# Fitting a minibinder to the helices of HpaR

A helical surface that mixes acidic side chains with small hydrophobic ones poses an awkward chemical problem. A binder has to cover the greasy patches while giving nearby polar groups something in exchange for the water they lose. Here that surface belongs to HpaR, the homoprotocatechuate degradation operon regulator from Rhodobacterales, and the binder is a miniprotein of 92 residues. All structures and binding effects below are computed, not measured.

The target sequence: MRLVSTQKSLPMALLKAREAVMERLRPVLSAHGVTEQQWRVLRVLEERGVLDSSTLAGASNLLPPSLTRIMKLMEGRGLISMSRDPQDGRRAQVRITPQGSALIQQAAPEAIAVADEIEAAVGAERLDALLVELDAVSRALGRRERG

The starting binder: DEELKRAFFAMMARVDRRVRAARRRGKSRADLYRIIYNALYAFRQRHFPGTPAAEFNERVLPFYREYARQHPLGFVQRLLDVPFNFPLGRRR

The two are predicted to dock like this:
Amino acid sequence: MRLVSTQKSLPMALLKAREAVMERLRPVLSAHGVTEQQWRVLRVLEERGVLDSSTLAGASNLLPPSLTRIMKLMEGRGLISMSRDPQDGRRAQVRITPQGSALIQQAAPEAIAVADEIEAAVGAERLDALLVELDAVSRALGRRERG
Amino acid sequence: DEELKRAFFAMMARVDRRVRAARRRGKSRADLYRIIYNALYAFRQRHFPGTPAAEFNERVLPFYREYARQHPLGFVQRLLDVPFNFPLGRRR
């Protein structure tokens, strides 16, 4: 029995494309002192406001243990704050701080300029079609908020 | 309400002028986006303190659309569409 060639493997193709994109974005994030995972958490919170940790894990596409570790580091840096839900002490309510919001504000112009470079290299129509198909794949497999 | 719309329109007019001036000086695309994001962030902090970015965008999107309908923005509109249609750097 043979596995599909890595050149035709969906997981490998997605990994390859993701890394090509992240090679361009990672230097911007690094210059602002955040990892991609921390950046995703900040973006979700800035966009959506206060979330419980379960919702945040789904929205940021992080496994719960990974999110717990990341949130502890980010709170120590003052980028987010957490409070316990009095009704359910296992579910923290998470919010972005002014410092976290300012970090996004400082990095976003550069991140968007990278997005423009990617669009120019890939082609706007091709990129739009790809995003549609990736969303369709995610929905067919039962994943809407994990991108 | 009407006062908020007037403040938004005034901010948009300043952004339009500053973006056009920066482009004529050969500033980078990141520099053009910085003008836009700084203005929107300042407006949000002043008029919508504590409001999540998605909610802010929904609240001011009608103002942006009305302004764009009344004023020919040209290339500036394509840059401005990014934060209103794709908050925080997402495309489309």
């Amino acid at each position: 029995m043979r596995l599909v060639s890595t050149q035709k493997s969906l997981p490998m193709a997605l990994l390859k494309a993701r890394e090509a994109v992240m090679e361009r974005l990672r230097p911007v994030l690094s210059a602002h002192g955040v990892t991609e995972q921390q950046w995703r958490v900040l973006r979700v919170l800035e966009e959506r406001g206060v979330l419980d940790s379960s919702t945040l894990a789904g929205a940021s596409n992080l496994l719960p243990p990974s999110l717990t570790r990341i949130m502890k580091l980010m709170e120590g840096r003052g980028l987010i704050s957490m409070s316990r839900d009095p009704q359910d002490g296992r579910r923290a309510q998470v919010r972005i701080t002014p410092q976290g919001s300012a970090l996004i504000q400082q990095a976003a112009p550069e991140a968007i300029a990278v997005a423009d470079e990617i669009e120019a290299a890939v082609g706007a129509e091709r990129l739009d079609a790809l995003l549609v198909e990736l969303d369709a794949v995610s929905r067919a497999l039962g994943r809407r908020e994990r991108g | 309400d009407e006062e908020l719309k007037r403040a938004f329109f005034a901010m948009m007019a300043r952004v339009d002028r500053r973006v056009r001036a920066a482009r004529r000086r050969g500033k980078s695309r990141a520099d053009l986006y910085r003008i836009i994001y700084n203005a929107l962030y300042a407006f949000r902090q002043r008029h919508f303190p504590g409001t999540p970015a998605a909610e802010f965008n929904e609240r001011v999107l009608p103002f942006y659309r009305e302004y764009a309908r009344q004023h020919p923005l040209g290339f500036v509109q394509r840059l401005l569409d990014v934060p209103f249609n794709f908050p925080l750097g997402r495309r489309r």

Each design applies mutations chosen by a script to the parent sequence, the best binder so far. Mutations always refer to the binder.

## Helix 2 and the acidic surface

With Y33A/R44E/R90Y, the binder likely ranks far below the parent sequence. In the parent, binder Y33 lies across target P109, I112 and A113 and hydrogen bonds to D116. Binder R44 forms a salt bridge with target E46, while R90 has no lasting partner. The variant cannot be placed reliably on HpaR. Losing the ring and reversing the charge are both plausible causes.

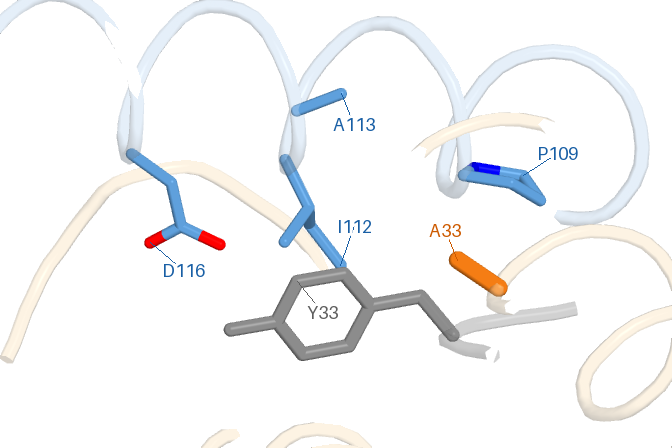
Y33A beside target P109, I112, A113 and D116, with the old side chain gray, the new one orange and target residues blue. In every panel, a dashed line is a polar contact in that particular model; the text follows the consensus of the predictions, so the two can differ.

Y41M, within the binding region, has a neutral predicted influence on binding. The tyrosine hydrogen bonds to target S101 and rests on Q105, whereas methionine only grazes Q105. The binder shifts and brings its F86 onto target I112, which may compensate. The parent stays.

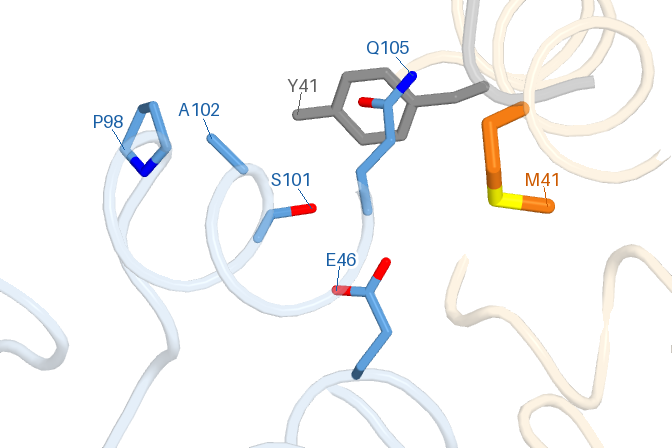
Y41M with target E46, P98, S101, A102 and Q105.

## Helix 4 and target I112

Predicted binding after P83F is stronger. Proline makes no steady contact, but phenylalanine settles against target I112 as the binder repositions. Covering a hydrophobic side chain probably helps, and helix 4 may also benefit from losing a proline. This design becomes the parent sequence.

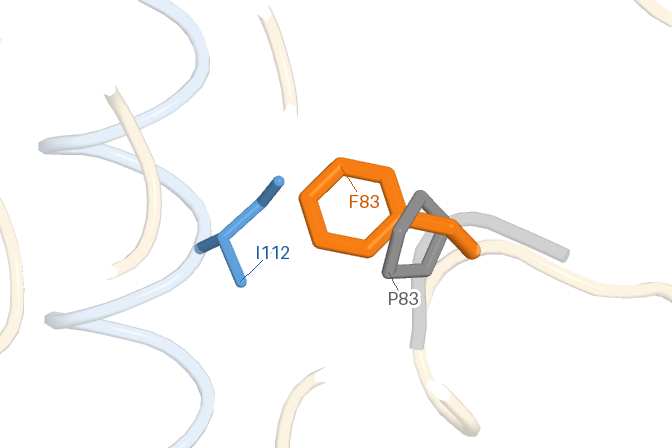
P83F beside target I112.

Modelled binding of the target deteriorates after R44E/V82Y/F83L. Binder L83 still covers target I112, and Y82 spreads over I112, A115, D116 and E119, adding hydrogen bonds to the target backbone. Binder R78 also gains a salt bridge to target D116. However, the bridges from binder R44 to target E46 and binder R34 to target E110 disappear. Those losses may outweigh the added packing.

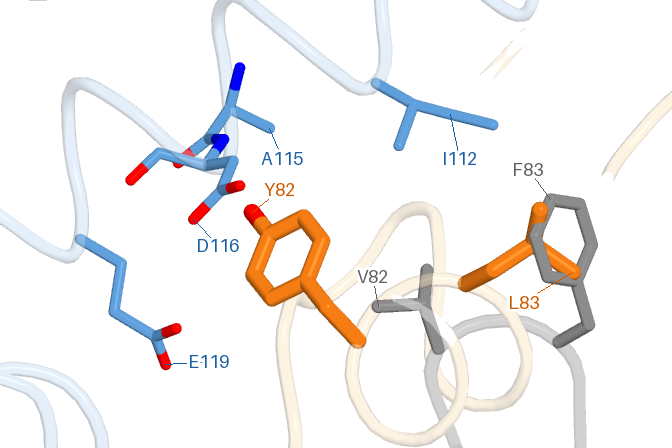
V82Y and F83L with target I112, A115, D116 and E119.

## The patch around target Q105 and P109

The R34A/Y37L variant is expected to reduce binding. Binder R34 hydrogen bonds to the backbone of target Q105 and Q106 and pairs with E110, while alanine retains only the packing against P109. Leucine at binder position 37 keeps target A108 and P109 but gives up I104 and Q105. Either shortened side chain could be responsible.

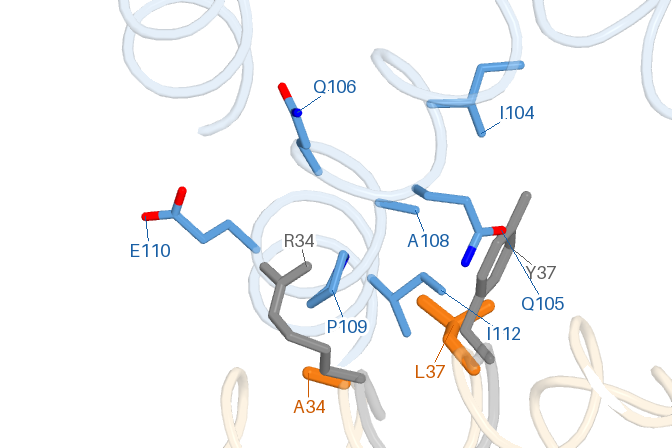
Y37L and R34A with target I104, Q105, Q106, A108, P109, E110 and I112.

With Y37N, the binder likely ranks alongside the parent sequence, which is retained. Asparagine gives up much of the ring's packing, but it stays against target P109 and hydrogen bonds to the side chain and backbone of Q105. Polar contacts can apparently stand in for aromatic surface here.

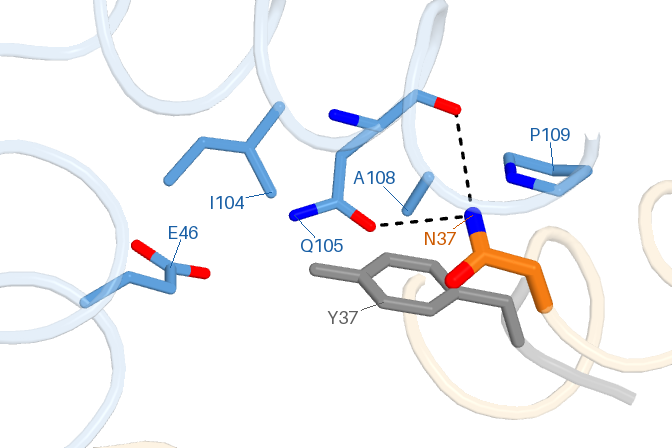
Y37N with target E46, I104, Q105, A108 and P109.

## The start of helix 3

A53K strongly disfavors predicted binding. Binder A53 sits against target E46, and its backbone hydrogen bonds to the backbone of E46 and E47. Lysine might seem a natural partner for these glutamates, yet no dependable bound arrangement emerges. Where main chains approach so closely, a long side chain probably lacks room.

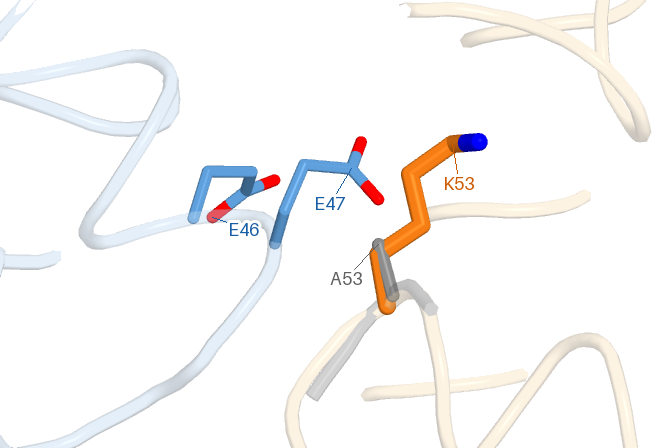
A53K beside target E46 and E47.

Computed binding after A53S/R91Q is stronger. Serine keeps the main-chain link to target E46 and adds a hydrogen bond to that residue's backbone, although the link to E47 goes. Binder R91 has no steady partner in this parent, and Q91 only brushes target D128. A small hydroxyl seems to suit the tight space, but neither mutation can take sole credit. Both enter the parent sequence.

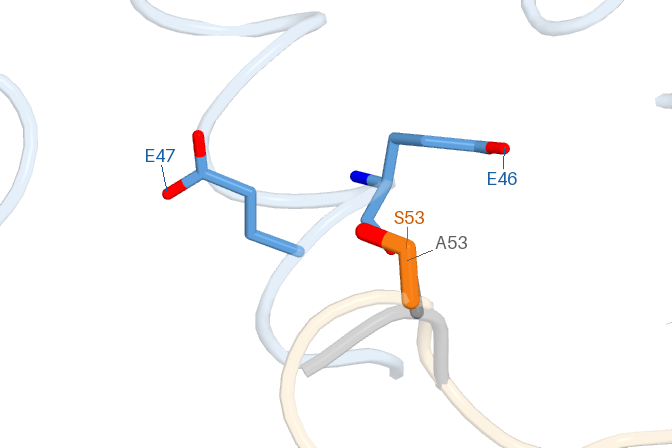
A53S beside target E46 and E47.

## Charged contacts along helix 2 and the tail

Predicted binding of the target deteriorates after R29K/Y33F/Y41E. Binder K29 preserves the salt bridge to target D116, and F33 preserves the ring's packing but cannot hydrogen bond to D116. Binder E41 gives up packing on target Q105 and puts a negative charge near E46. The salt bridges of binder R34 and R44 are lost too. Repulsion and the missing hydroxyl may both contribute, despite some new contacts elsewhere.

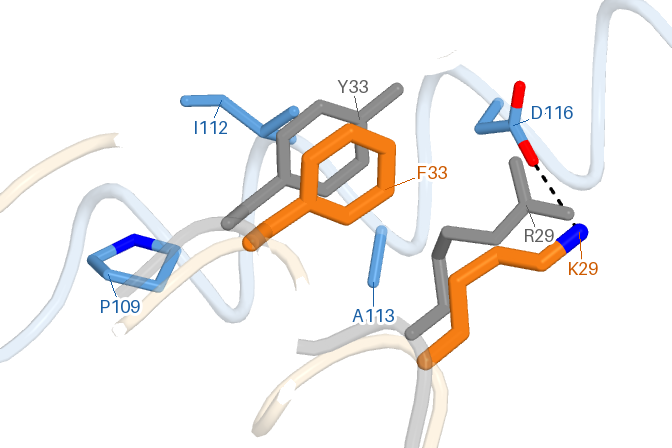
Y33F and R29K with target P109, I112, A113 and D116.

The A30R/N38T/Q91P variant does essentially nothing to modelled binding and is not kept. Where alanine simply rests on target E110, arginine forms a salt bridge and also reaches A113. Binder T38 loses the hydrogen bond to target Q105, but binder Y41 supplies one in the shifted complex. Binder P91 drops a faint contact with target D128. Gains and losses seem to cancel.

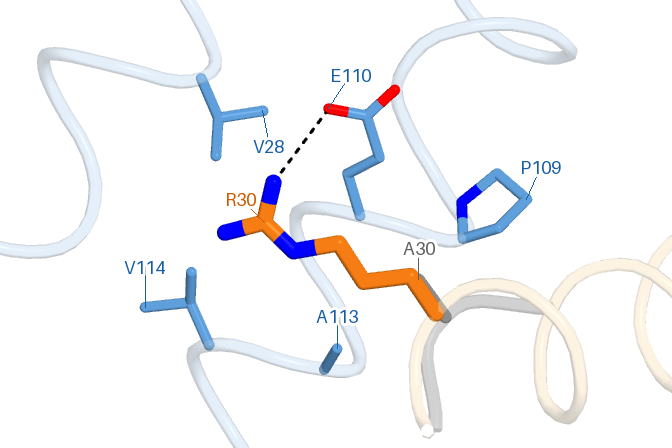
A30R with target V28, P109, E110, A113 and V114.

With R90Y, the binder likely ranks level with the parent sequence, so arginine stays. Its salt bridges to target E119 and D128 vanish in the variant, and tyrosine finds no steady partner. Such pairs on a terminal loop may be worth little, perhaps because water competes for them.

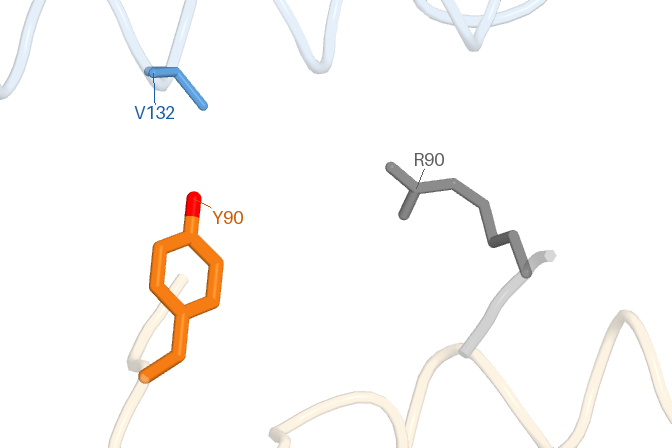
R90Y near target V132, with the old binder laid onto the new pose.

## Between target E46 and D116

R44K/F83W/L88V strongly disfavors binding in the prediction. Binder W83 still lies on target I112, and V88 skims target R43 and E47 where leucine had no steady contact. Binder K44 keeps its charge but loses the salt bridge to target E46, perhaps for want of arginine's reach and broad guanidinium group. These contacts do not fully explain so large a drop.

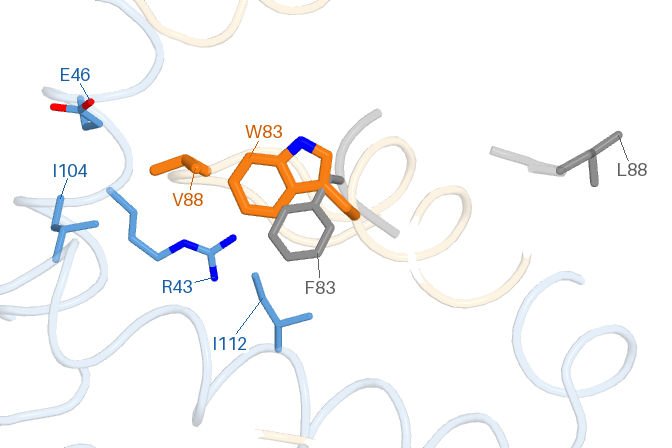
L88V and F83W with target R43, E46, I104 and I112, with the old binder laid onto the new pose.

Expected binding after S53A/N57Y/Q70E is about the same, and the parent stays. Alanine loses serine's extra hydrogen bond but nestles against target E46 and keeps the main-chain link. Binder positions 57 and 70 make no steady contact before or after. Small size may therefore matter more at position 53 than the hydroxyl does.

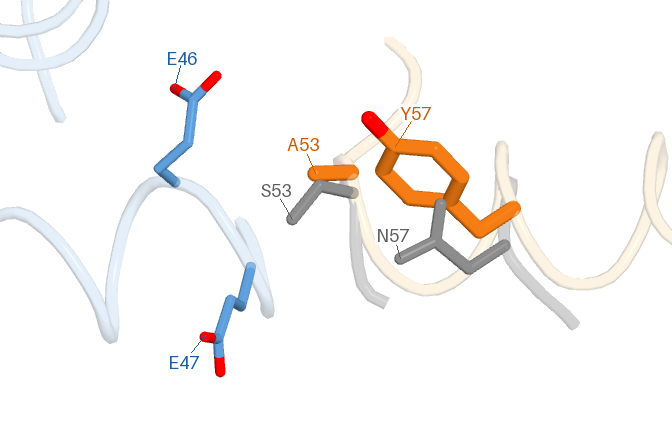
S53A and N57Y with target E46 and E47.

Computed binding of the target deteriorates sharply after Y33W/R44D, leaving no trustworthy model of the complex. Tryptophan is bulkier than tyrosine and lacks the hydroxyl that bonds to target D116. Aspartate replaces the positive partner of target E46 with a like charge. Either could disrupt helix 2's fit.

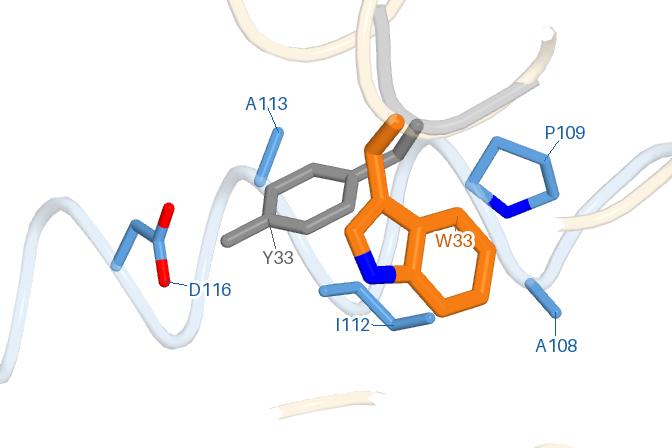
Y33W with target A108, P109, I112, A113 and D116, with the variant laid onto the earlier design's pose.

The F48R variant does essentially nothing to predicted binding and is not carried forward. Neither side chain at this binder loop position makes lasting contact with HpaR, which probably explains why such different chemistry is tolerated.

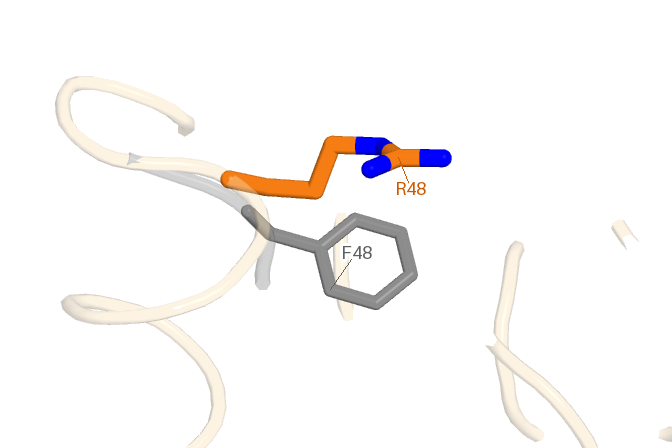
F48R, with no target residue close enough to be drawn.

With R34L/L79F, the binder likely ranks far below the parent sequence. Leucine cannot reproduce arginine's hydrogen bonds to the backbone of target Q105 and Q106, or its pairing with E110. Binder L79 only grazes target D116, though a larger ring there could disturb the binder's own packing. The variant has no reliable placement, so the cause remains uncertain.

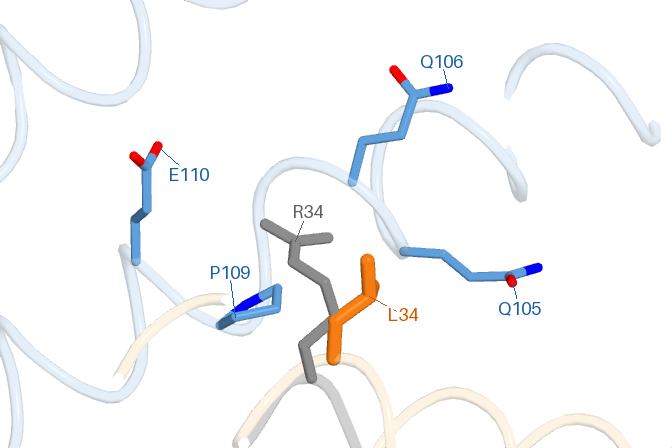
R34L with target Q105, Q106, P109 and E110.

Y37S/R44K disfavors modelled binding. Serine trades the ring's packing on target Q105, A108 and P109 for hydrogen bonds to Q105, while lysine again fails to bridge to target E46. The binder shifts, bringing its F86 onto target A111 and I112 but costing its R34 the bond to the Q105 backbone. Since position 37 tolerates asparagine, suspicion leans toward R44K, without proof.

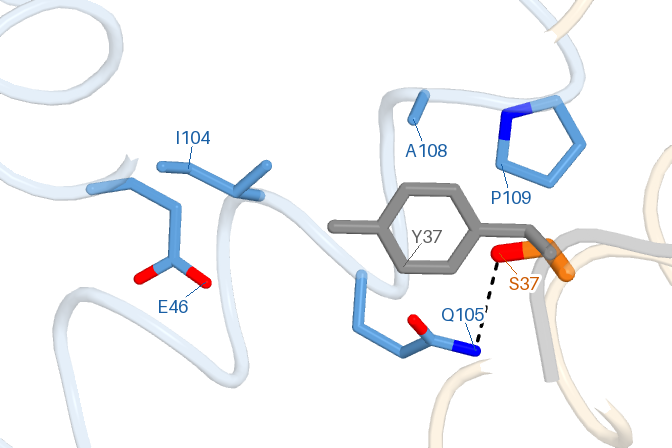
Y37S with target E46, I104, Q105, A108 and P109.

## The tail and the start of helix 3

Predicted binding after A54G/P87Q/R90Y is much stronger. Binder position 90 leaves target E119 and D128, and the tyrosine lies across R40, R43, V44 and E47, with a backbone hydrogen bond to E47. Binder G54 keeps alanine's main-chain link to target E47, and Q87 lightly touches target R43, E47 and I112 where proline had no steady contact.

As the complex rearranges, binder Y41 replaces N38 in hydrogen bonding to target Q105, binder R78 bonds to the backbone of target D116, and binder R34 loses its bridge to target E110. R90Y alone was neutral, so the accompanying mutations plausibly let the ring reach its new site, perhaps by removing proline's restraint. All three enter the parent sequence.

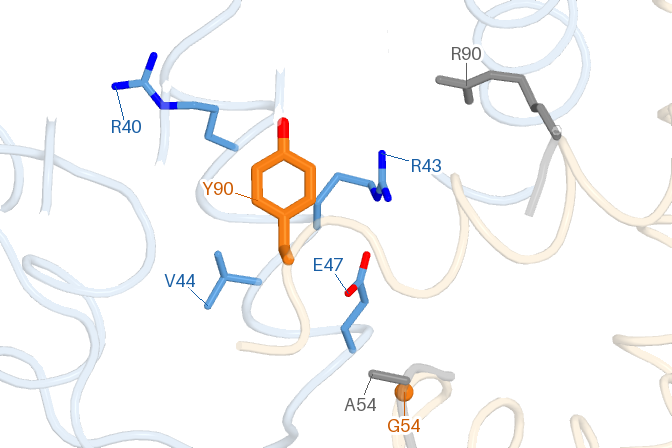
R90Y and A54G with target R40, R43, V44 and E47, with the old binder laid onto the new pose.

Expected binding of the target deteriorates after S53A/Q87P/Y90R. Binder A53 keeps the main-chain link to target E46. Binder P87 makes a backbone hydrogen bond to target R43 and, with binder L88, leans on target E47. Arginine at position 90, however, keeps none of tyrosine's contacts. That lost packing is the likeliest cause, although this design does not isolate it.

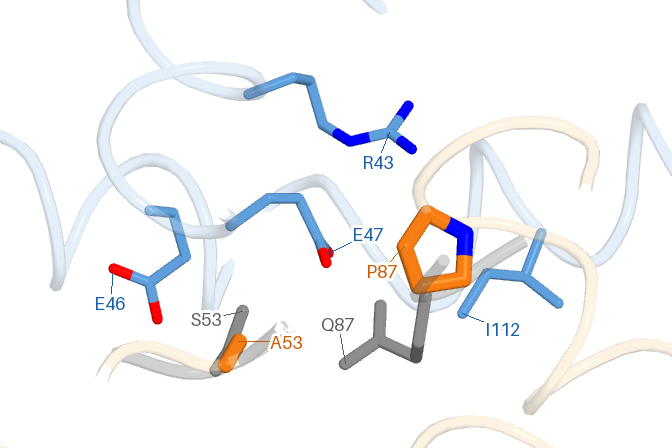
S53A and Q87P with target R43, E46, E47 and I112.

## The whole interface

The best design carries A53S/A54G/P83F/P87Q/R90Y/R91Q. It is predicted to bind far better than the starting binder, and its interface is modelled with confidence.

Its sequence: DEELKRAFFAMMARVDRRVRAARRRGKSRADLYRIIYNALYAFRQRHFPGTPSGEFNERVLPFYREYARQHPLGFVQRLLDVFFNFQLGYQR

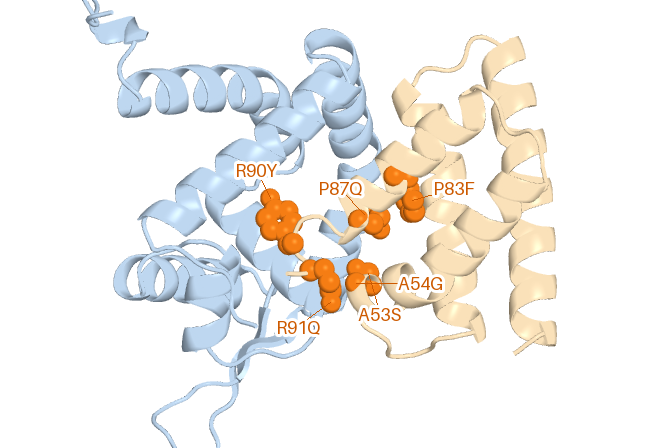
The final complex, with the target pale blue, the binder pale orange and side chains that differ from the start as orange spheres.

Along binder helix 2, the predictions favor tyrosine at 33 to cover target P109, I112 and A113 and hydrogen bond to D116, with binder R29 pairing with the same aspartate. They also favor arginine at 34 for the backbone of target Q105 and Q106, and arginine at 44 for target E46. Every design that alters position 33, 34 or 44 fares worse, though always alongside other mutations. Binder positions 37 and 41 are more forgiving, accepting asparagine and methionine respectively.

Elsewhere, the predictions favor small residues at binder positions 53 and 54, where the backbone meets target E46 and E47, and phenylalanine at 83 against target I112. Tyrosine at 90 covers the patch around target R43 and V44 when accompanied by binder G54 and Q87. The predictions argue against lysine at 53, against acidic side chains facing target E46, and against giving up the polar contacts of helix 2 for extra packing elsewhere.